# Side-chain requirements of a minibinder against a bacterial fasciclin domain

## The site and the starting design

A surface that mixes exposed methionine and proline with charged groups poses a difficult chemical problem: a binder must cover the nonpolar atoms without stripping water from charges that it cannot pair. Such a site on a bacterial fasciclin domain-containing protein was the target of a 71-residue minibinder.

Target sequence: MGFGLVSTSPSEAATKKHHRHHHHTAACNHLGNGIVGVASKNKDLTTTVTAIKKAGLVGALSGPGPLTVFAPTNEGWAKMPKDQREGLMNDPKRLKDVLTYHVVKGKFDAAALDGKRSIKTLEGQDLMLDNKDGKLIVDGCIVTTPDVKTSNGIVHLIDAVAMPERGK

Starting binder sequence: PLPSGPITEEEEQQRIDWFLSQQRRSRIRFYARGEPSEEAKREFAERQLRELEEFLRELEELREERARAAA

This is the structural model for those sequences.
């Protein structure tokens, strides 16, 4: 048995895994190499990670999968007018619907998506797929960085936020 | 809370671009469900026109509200 609770001191303590005793933020270390962990380490996905946390989806996206996630970049979020973006970020129920529209059950790399016309999301509605000028298009959003592998699935970075149809 | 002043040309263009991108995505979804009938195409076009009219109305109301708050 030899480990007590490693690290963890709640509020002020900081302990690195080396005996050098320098401070480290704890959030990065517990997310691992899954979808949320990999997204958390990508500086272009900070808004998406914030959204995942606000929607309460860290647990769902950290499960065994496999899952495929189409993650909007920070630039992609910035295409949404600020008042709409902030309104969405402050409405967890609606934010969850939008984010689960970006999540697909199964492991679909770019090759597996090529030639498909649509794919069903966890939200329930389909994302429409296309290929234009050699780039995969997901619901009109361009995949800018495909095939980011994780321990429980794949992340594809997209250049805008896909919005499901409302009313259901 | 005090609005940020009159809408700039850049903000207006962003709102237009976002709106048009949403209509484009709706069109992609409509045609991806199979070959639509001529009646379905007409109904879809009428819906997109209503959405455009609503967008233009809302944009004008925002311009007026922001102009009043800045005065």
């Amino acid at each position: 048995m030899g480990f007590g609770l490693v690290s963890t001191s709640p509020s002020e303590a900081a302990t690195k895994k080396h005996h050098r005793h320098h401070h480290h933020t704890a959030a990065c270390n517990h997310l691992g190499n899954g979808i949320v962990g990999v997204a958390s380490k990508n500086k272009d996905l900070t808004t998406t990670v914030t959204a995942i946390k606000k929607a309460g989806l860290v647990g769902a996206l950290s499960g065994p999968g496999p899952l495929t996630v189409f993650a909007p970049t920070n630039e992609g979020w910035a295409k949404m007018p600020k008042d709409q973006r902030e309104g969405l970020m402050n409405d967890p129920k609606r934010l969850k619907d939008v984010l689960t529209y970006h999540v697909v059950k199964g492991k679909f790399d770019a090759a597996a998506l090529d030639g498909k016309r649509s794919i069903k999301t966890l939200e329930g509605q389909d994302l429409m797929l296309d290929n234009k000028d050699g780039k995969l298009i997901v619901d009109g959003c361009i995949v800018t960085t495909p095939d980011v592998k994780t321990s429980n699935g794949i992340v594809h970075l997209i250049d805008a936020v896909a919005m499901p149809e409302r009313g259901k | 809370p005090l609005p940020s002043g009159p809408i700039t040309e850049e903000e207006e263009q962003q709102r237009i671009d976002w709106f048009l991108s949403q209509q484009r995505r709706s069109r992609i979804r409509f045609y991806a469900r199979g070959e639509p009938s001529e009646e379905a195409k007409r109904e879809f076009a009428e819906r997109q026109l209503r959405e455009l009219e609503e967008f233009l109305r809302e944009l004008e109301e925002l311009r007026e509200e922001r102009a009043r708050a800045a005065a």

All structures and outcomes were computed, with each verdict resting on a structure prediction model's interface score rather than on an experiment.

The starting binder engaged the target through its first helix. At one end, binder Gln14, Arg15 and Trp18 met the target segment from Ala78 to Gln84, while Trp18 and Gln22 touched target Met163. Farther along, binder Arg25, Ile28, Arg29, Ala32 and Arg33 faced a region containing target Tyr101, Met128, Asp139 and Glu165. Each variant was made from, and compared with, the best design so far, termed the working design.

## Variant 1: p.Arg15Asn

The change p.Arg15Asn greatly reduced predicted binding. Binder Arg15 had rested against target Pro81 and formed a salt bridge with target Asp83. Asparagine, shorter and uncharged, kept only the proline contact, which suggested that the ion pair was an important part of this position's contribution. Arginine was retained.

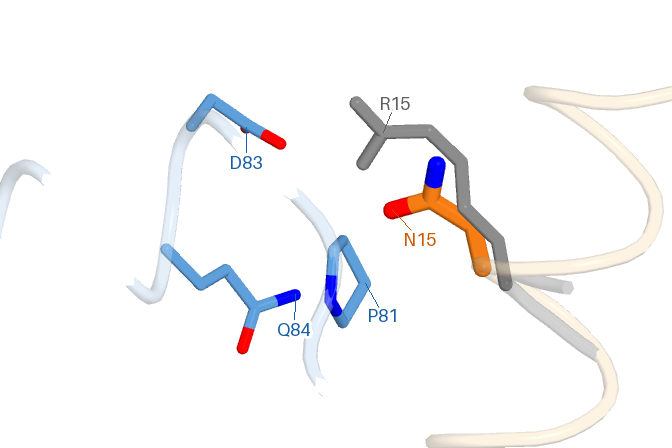
The p.Arg15Asn change, with the old side chain in gray, the new one in orange, and target Pro81, Asp83 and Gln84 in blue. Each close-up shows one of several predicted models, with close polar atoms joined by dashes; the text follows the consensus of the predictions, so the two can differ.

## Variant 2: p.Ile28Tyr

With p.Ile28Tyr, the binder was inferior by the score. Isoleucine had packed against target Met128, whereas tyrosine lay against target Asp130 and hydrogen-bonded to it. Binder Gln22 and Arg25 also lost their packing against target Met163 and Asp139, respectively. The new polar contact apparently did not repay these losses, and the change was discarded.

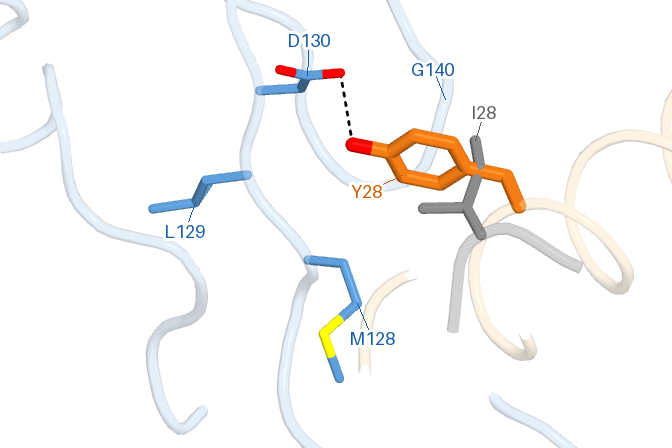
The p.Ile28Tyr change beside target Met128, Leu129, Asp130 and Gly140.

## Variant 3: p.Arg25Pro and p.Ala32Leu

Combining p.Arg25Pro with p.Ala32Leu gave a variant far inferior by the score. Binder Arg25 had hydrogen-bonded to the backbone of target Asp139 and Val161, and binder Ala32 had touched target Met128. The variant could not be placed reliably, so its contacts were unknown. Proline lacks an amide hydrogen and may have disrupted the helix, although crowding by leucine could not be excluded. Neither change was kept.

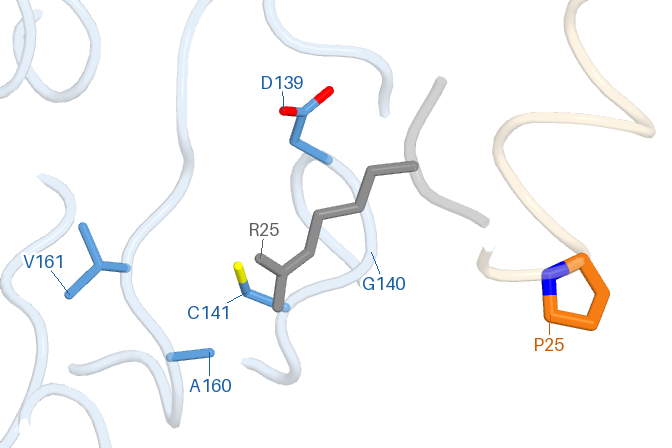
The p.Arg25Pro change, overlaid on the earlier design's pose, near target Asp139, Gly140 and Val161.

## Variant 4: p.Arg25Met and p.Arg29Lys

Together, p.Arg25Met and p.Arg29Lys improved predicted binding. Binder Met25 gave up arginine's hydrogen bonds to the target backbone but packed against target Met128 as well as Asp139. At position 29, lysine preserved the hydrogen bond to target Tyr101 and the packing against Glu165. It exchanged arginine's hydrogen bonds to target Gln125 and the Asp126 backbone for one to the Met163 backbone, and the salt bridge moved from Glu165 to Asp139. Target Glu165 instead acquired a hydrogen bond from binder Ser26 and a salt bridge with binder Arg47.

Methionine plausibly supplied nonpolar cover while lysine paired with the adjacent carboxylate, but their contributions were not separated. Both entered the working design.

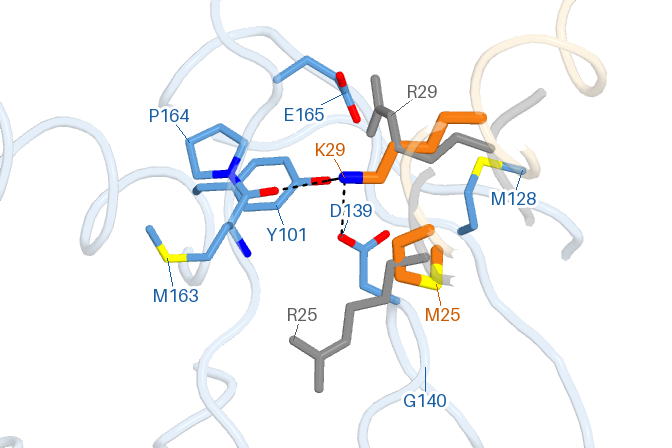
The p.Arg25Met and p.Arg29Lys changes among target Tyr101, Met128, Asp139, Met163 and Glu165.

## Variant 5: p.Met25Tyr

The p.Met25Tyr variant was inferior to the working design by the score. Tyrosine settled against target Gly140, abandoning methionine's contacts with target Met128 and Asp139, although binder Lys29 gained packing against Asp139. A flexible thioether chain probably followed this surface better than a rigid ring, and Met25 stayed.

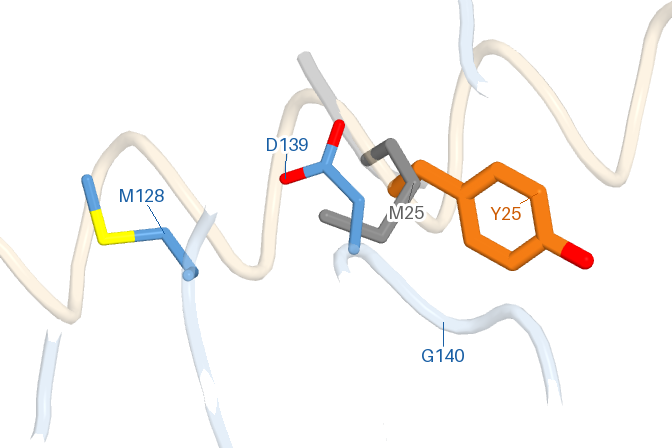
The p.Met25Tyr change with target Met128, Asp139 and Gly140.

## Variant 6: p.Arg15Lys and p.Glu58Lys

Introducing p.Arg15Lys and p.Glu58Lys left predicted binding essentially unchanged. Binder Lys15 reproduced both the packing against target Pro81 and the salt bridge with Asp83. Position 58, on the binder's second helix, went from having no stable contact to merely grazing target Asp83. Either long, positively charged side chain therefore seemed acceptable at position 15, but the pair was not adopted.

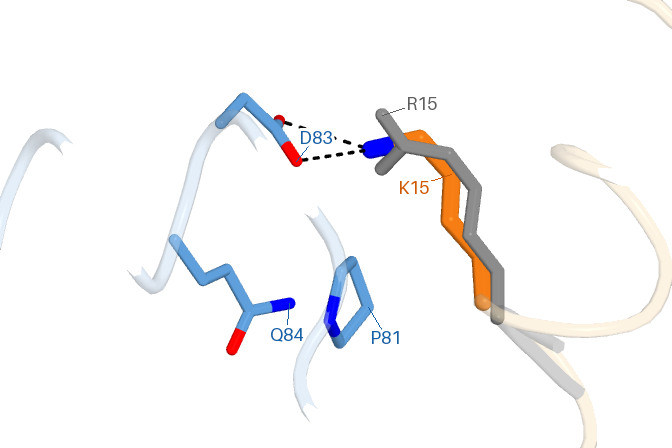
The p.Arg15Lys change next to target Pro81, Asp83 and Gln84.

## Variant 7: p.Gln14Val

The change p.Gln14Val yielded a binder that was superior by the score. Glutamine had hydrogen-bonded to the backbone of target Ala78 and lain against Lys79; valine lost the hydrogen bond but contacted both Lys79 and Pro81. A compact hydrocarbon group may have suited the proline ring and lysine's aliphatic stem, while costing less to desolvate than an amide.

Elsewhere, binder Pro3 came against target Asp83, and binder Arg33 regained a salt bridge with target Glu165 as binder Ser26 and Arg47 lost their bonds to it. The benefit thus need not have been wholly local. Val14 joined Met25 and Lys29 in the working design.

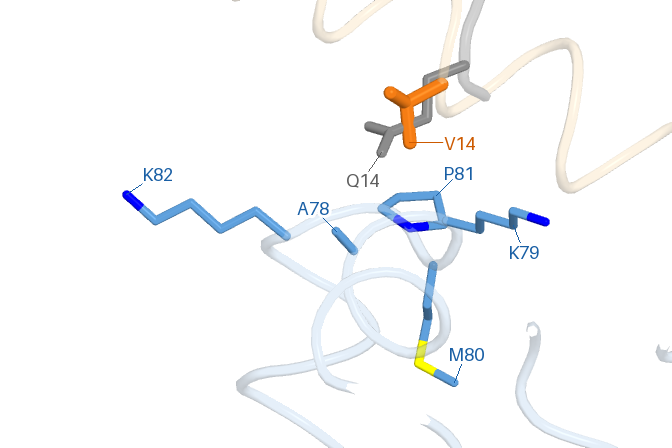
The p.Gln14Val change along the target segment from Ala78 to Lys82.

## Variant 8: p.Arg15His and p.Lys29Leu

When p.Arg15His was paired with p.Lys29Leu, predicted binding was sharply reduced. Histidine, mostly uncharged at neutral pH, kept the contact with target Pro81 but not the Asp83 salt bridge. Leucine retained only the packing against target Met128 that lysine had also made, losing all its polar bonds. Binder Pro3 and Val14 also parted from target Asp83 and Lys79, respectively. Removing ion pairs at both ends of the interface was the likely cause, and both changes were rejected.

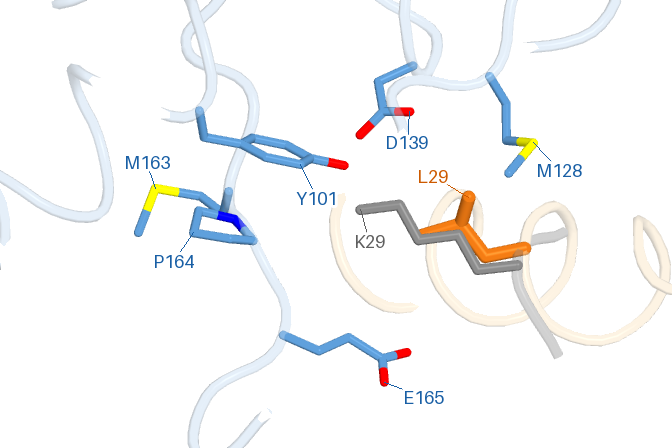
The p.Lys29Leu change amid target Tyr101, Met128, Asp139, Met163 and Glu165.

## Variant 9: p.Arg15Tyr and p.Met25Phe

The variant carrying p.Arg15Tyr and p.Met25Phe was markedly inferior by the score. Binder Tyr15 touched target Pro81 without pairing with Asp83, and binder Phe25 lay against target Asp139 and Gly140 but left Met128. Binder Val14 lost its contact with target Lys79, while target Glu165 lost its packing with binder Lys29 and its salt bridge with Arg33. Each change echoed an earlier unfavorable one at its position, so both may have contributed; neither was retained.

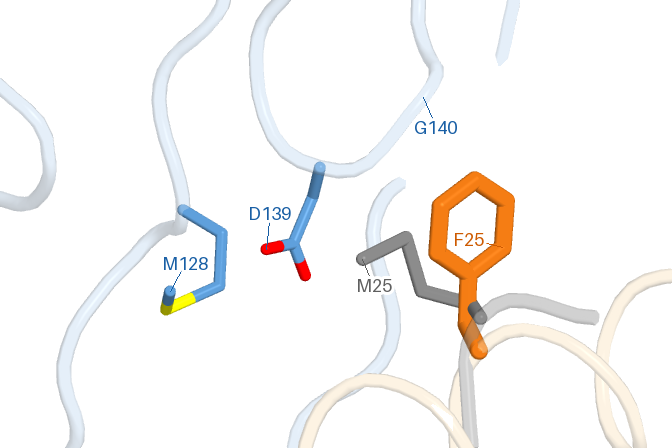
The p.Met25Phe change facing target Met128, Asp139 and Gly140.

## Variant 10: p.Trp18Tyr

After p.Trp18Tyr, predicted binding was reduced. Tryptophan had spanned target Lys79, Met80, Pro81 and Met163 and hydrogen-bonded to Gln84. Tyrosine touched Met80, Pro81 and Gln84 without that bond, and binder Val14 lost contact with target Lys79. The smaller ring apparently could not bridge the patch as the indole had, so Trp18 remained.

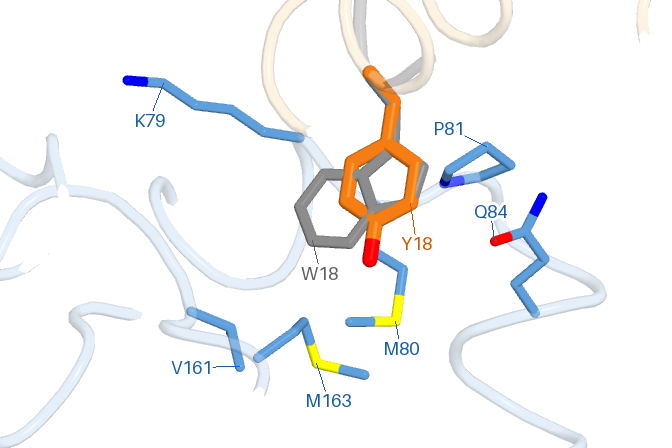
The p.Trp18Tyr change against target Lys79, Met80, Pro81, Gln84 and Met163.

## Variant 11: p.Lys29Tyr

The change p.Lys29Tyr made the binder far inferior by the score. Tyrosine still lay against target Glu165, but the Asp139 salt bridge, the Met128 contact and the hydrogen bonds to Tyr101 and the Met163 backbone disappeared. Binder Pro3 and Arg33 also lost their interactions with target Asp83 and Glu165. A neutral phenol was presumably a poor substitute for an ammonium group among these oxygen atoms, and lysine was kept.

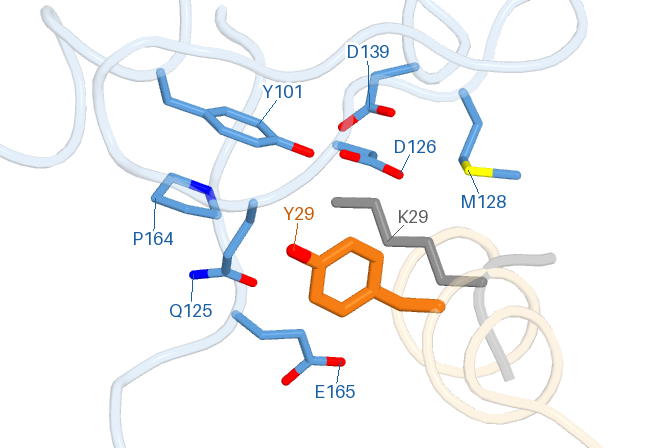
The p.Lys29Tyr change near target Tyr101, Met128, Asp139 and Glu165.

## Variant 12: p.Arg15Tyr and p.Ser26Phe

The combination of p.Arg15Tyr and p.Ser26Phe reduced predicted binding. Binder Tyr15 again touched target Pro81 and forfeited the Asp83 salt bridge. Binder Phe26 packed against target Glu165, which serine had only brushed, while binder Lys29 lost its packing there. The backbone of binder Ser4 gained a hydrogen bond to target Asp83.

The penalty was smaller than when Tyr15 accompanied Phe25, but this could have reflected either compensation by Phe26 or the preservation of Met25. The working design stood.

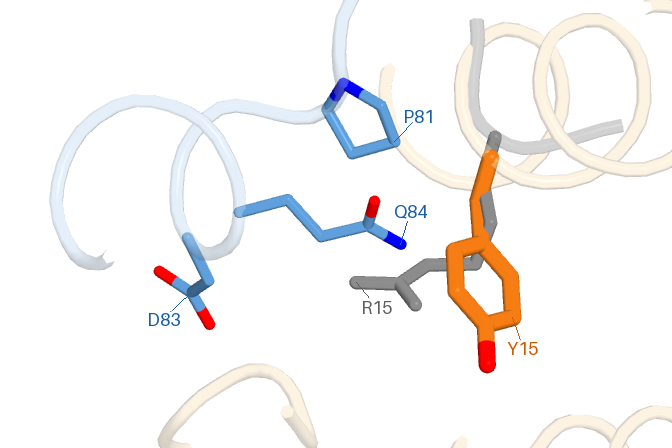
The p.Arg15Tyr change alongside target Pro81, Asp83 and Gln84.

## Variant 13: p.Trp18Met

With p.Trp18Met, predicted binding was severely reduced. No dependable arrangement of the complex emerged, so methionine's contacts could not be described. Tryptophan's broad contact from target Lys79 across to Met163 had been partly reproduced by tyrosine, and the larger penalty here suggested a need for a flat aromatic surface. The change was dropped.

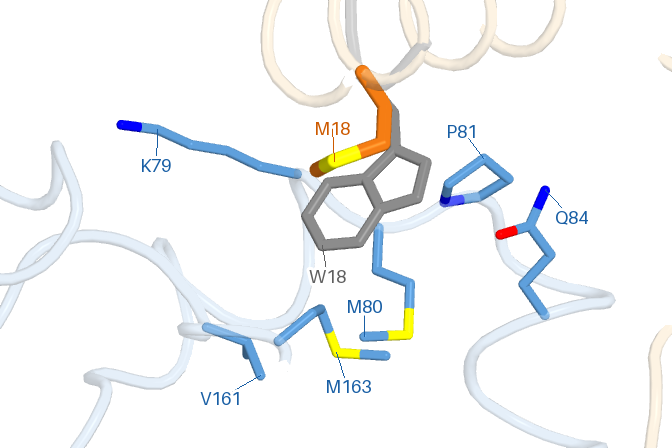
The p.Trp18Met change, superimposed on the earlier design's pose, with target Lys79, Met80, Pro81, Gln84 and Met163.

## Variant 14: p.Val14Trp and p.Lys29Ala

A binder bearing p.Val14Trp and p.Lys29Ala proved greatly inferior by the score and was set aside. Its position on the target was uncertain. Alanine could not have supplied lysine's polar bonds to target Tyr101, Asp139 and Met163, and tryptophan may have been too bulky where valine had met target Lys79 and Pro81. Because the changes came together, tolerance for a large residue at position 14 remained unresolved.

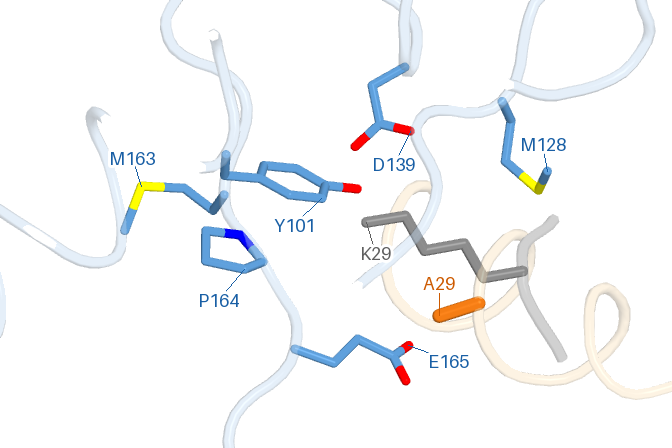
The p.Lys29Ala change, placed on the earlier design's pose, beside target Tyr101, Asp139, Met163 and Glu165.

## Variant 15: p.Lys29Glu

The charge reversal p.Lys29Glu strongly reduced predicted binding, and the complex could not be modelled with confidence. Lysine had paired with target Asp139 and lain against Glu165, so a carboxylate in its place would probably have been repelled by both. Nor could it have donated lysine's hydrogen bonds. The working design kept Lys29.

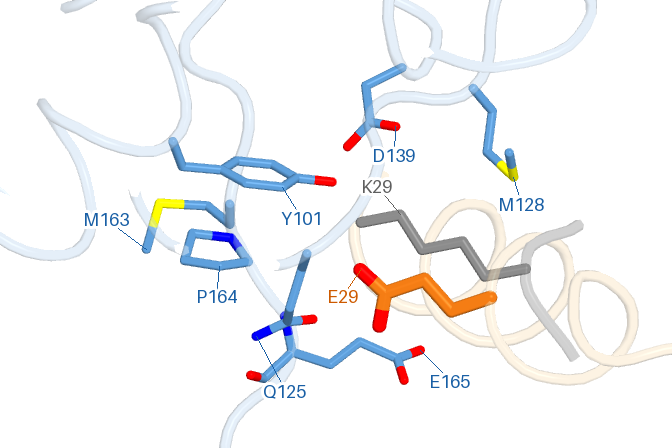
The p.Lys29Glu change, overlaid on the earlier design's pose, among target Tyr101, Asp139, Met163 and Glu165.

## Variant 16: p.Leu2Tyr

The p.Leu2Tyr variant was comparable to the working design by the score. Neither leucine nor tyrosine, in the binder's N-terminal loop, made a persistent contact with the target. The aromatic ring seemingly added nothing to the interface and was not carried forward.

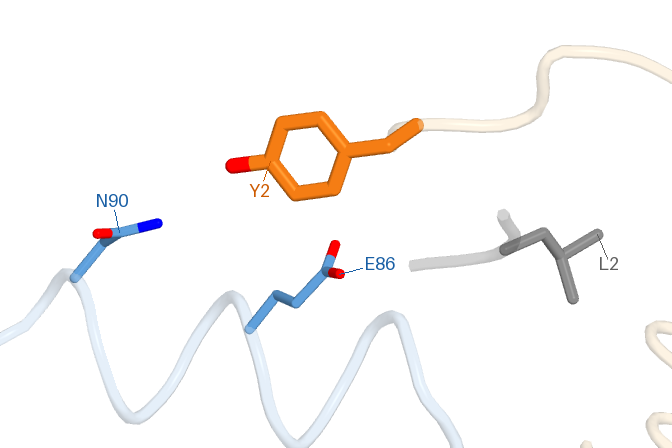
The p.Leu2Tyr change, with the old binder laid onto the new pose, shown with target Glu86 and Asn90.

## Variant 17: p.Pro1Glu and p.Val14Ile

Following p.Pro1Glu and p.Val14Ile, predicted binding was about the same. Binder Pro1 had only skimmed target Asp83, and glutamate made no lasting contact; binder Pro3 also lost its packing against Asp83. Isoleucine met target Lys79 and Pro81 as valine had, consistent with either branched aliphatic residue fitting there. Neither change was adopted.

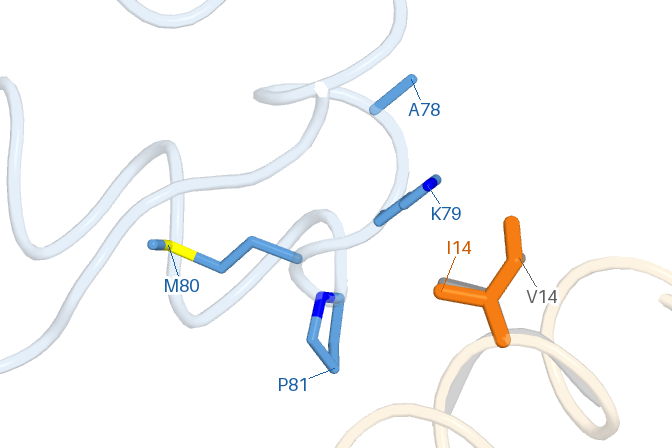
The p.Val14Ile change beside target Ala78, Lys79, Met80 and Pro81.

## The final design

The best design was variant 7, which carried p.Gln14Val, p.Arg25Met and p.Arg29Lys. It was far superior to the starting design by the score, and its interface was predicted with confidence.

Final binder sequence: PLPSGPITEEEEQVRIDWFLSQQRMSRIKFYARGEPSEEAKREFAERQLRELEEFLRELEELREERARAAA

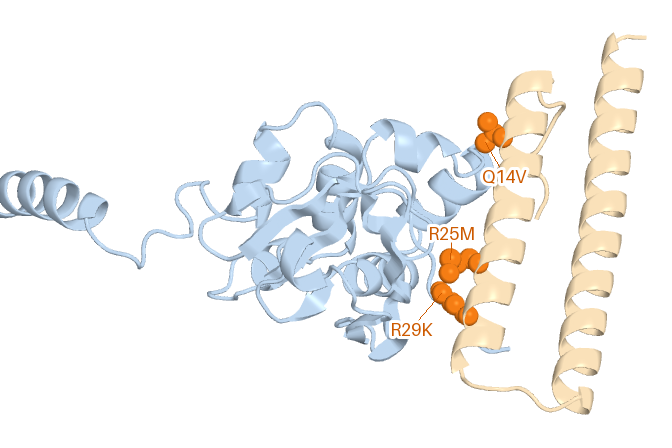
The whole final complex, with the target in pale blue, the binder in pale orange and the side chains that differ from the start as orange spheres.

## What the predictions favored

The predictions favored a helix that covered the target's nonpolar groups and placed positive charges beside its carboxylates, chiefly through binder positions 14, 15, 18, 25 and 29. Around target Pro81, this meant valine or isoleucine at 14 and a long cation, arginine or lysine, at 15 to pair with target Asp83. Tryptophan was preferred at 18, where it reached target Met163 and hydrogen-bonded to Gln84.

Farther along the helix, the favored combination was a flexible methionine at 25, against target Met128, with lysine at 29 bonding to target Tyr101, Asp139 and the Met163 backbone. Binder Pro3, Gln22, Ala32 and Arg33 made supporting contacts, although none was changed in isolation.

The choices to avoid, according to the predictions, were neutral residues at 15, smaller residues at 18, aromatic rings at 25, tyrosine at 28, and neutral or acidic residues at 29. Proline within the helix was also suspect, although it appeared only alongside another change.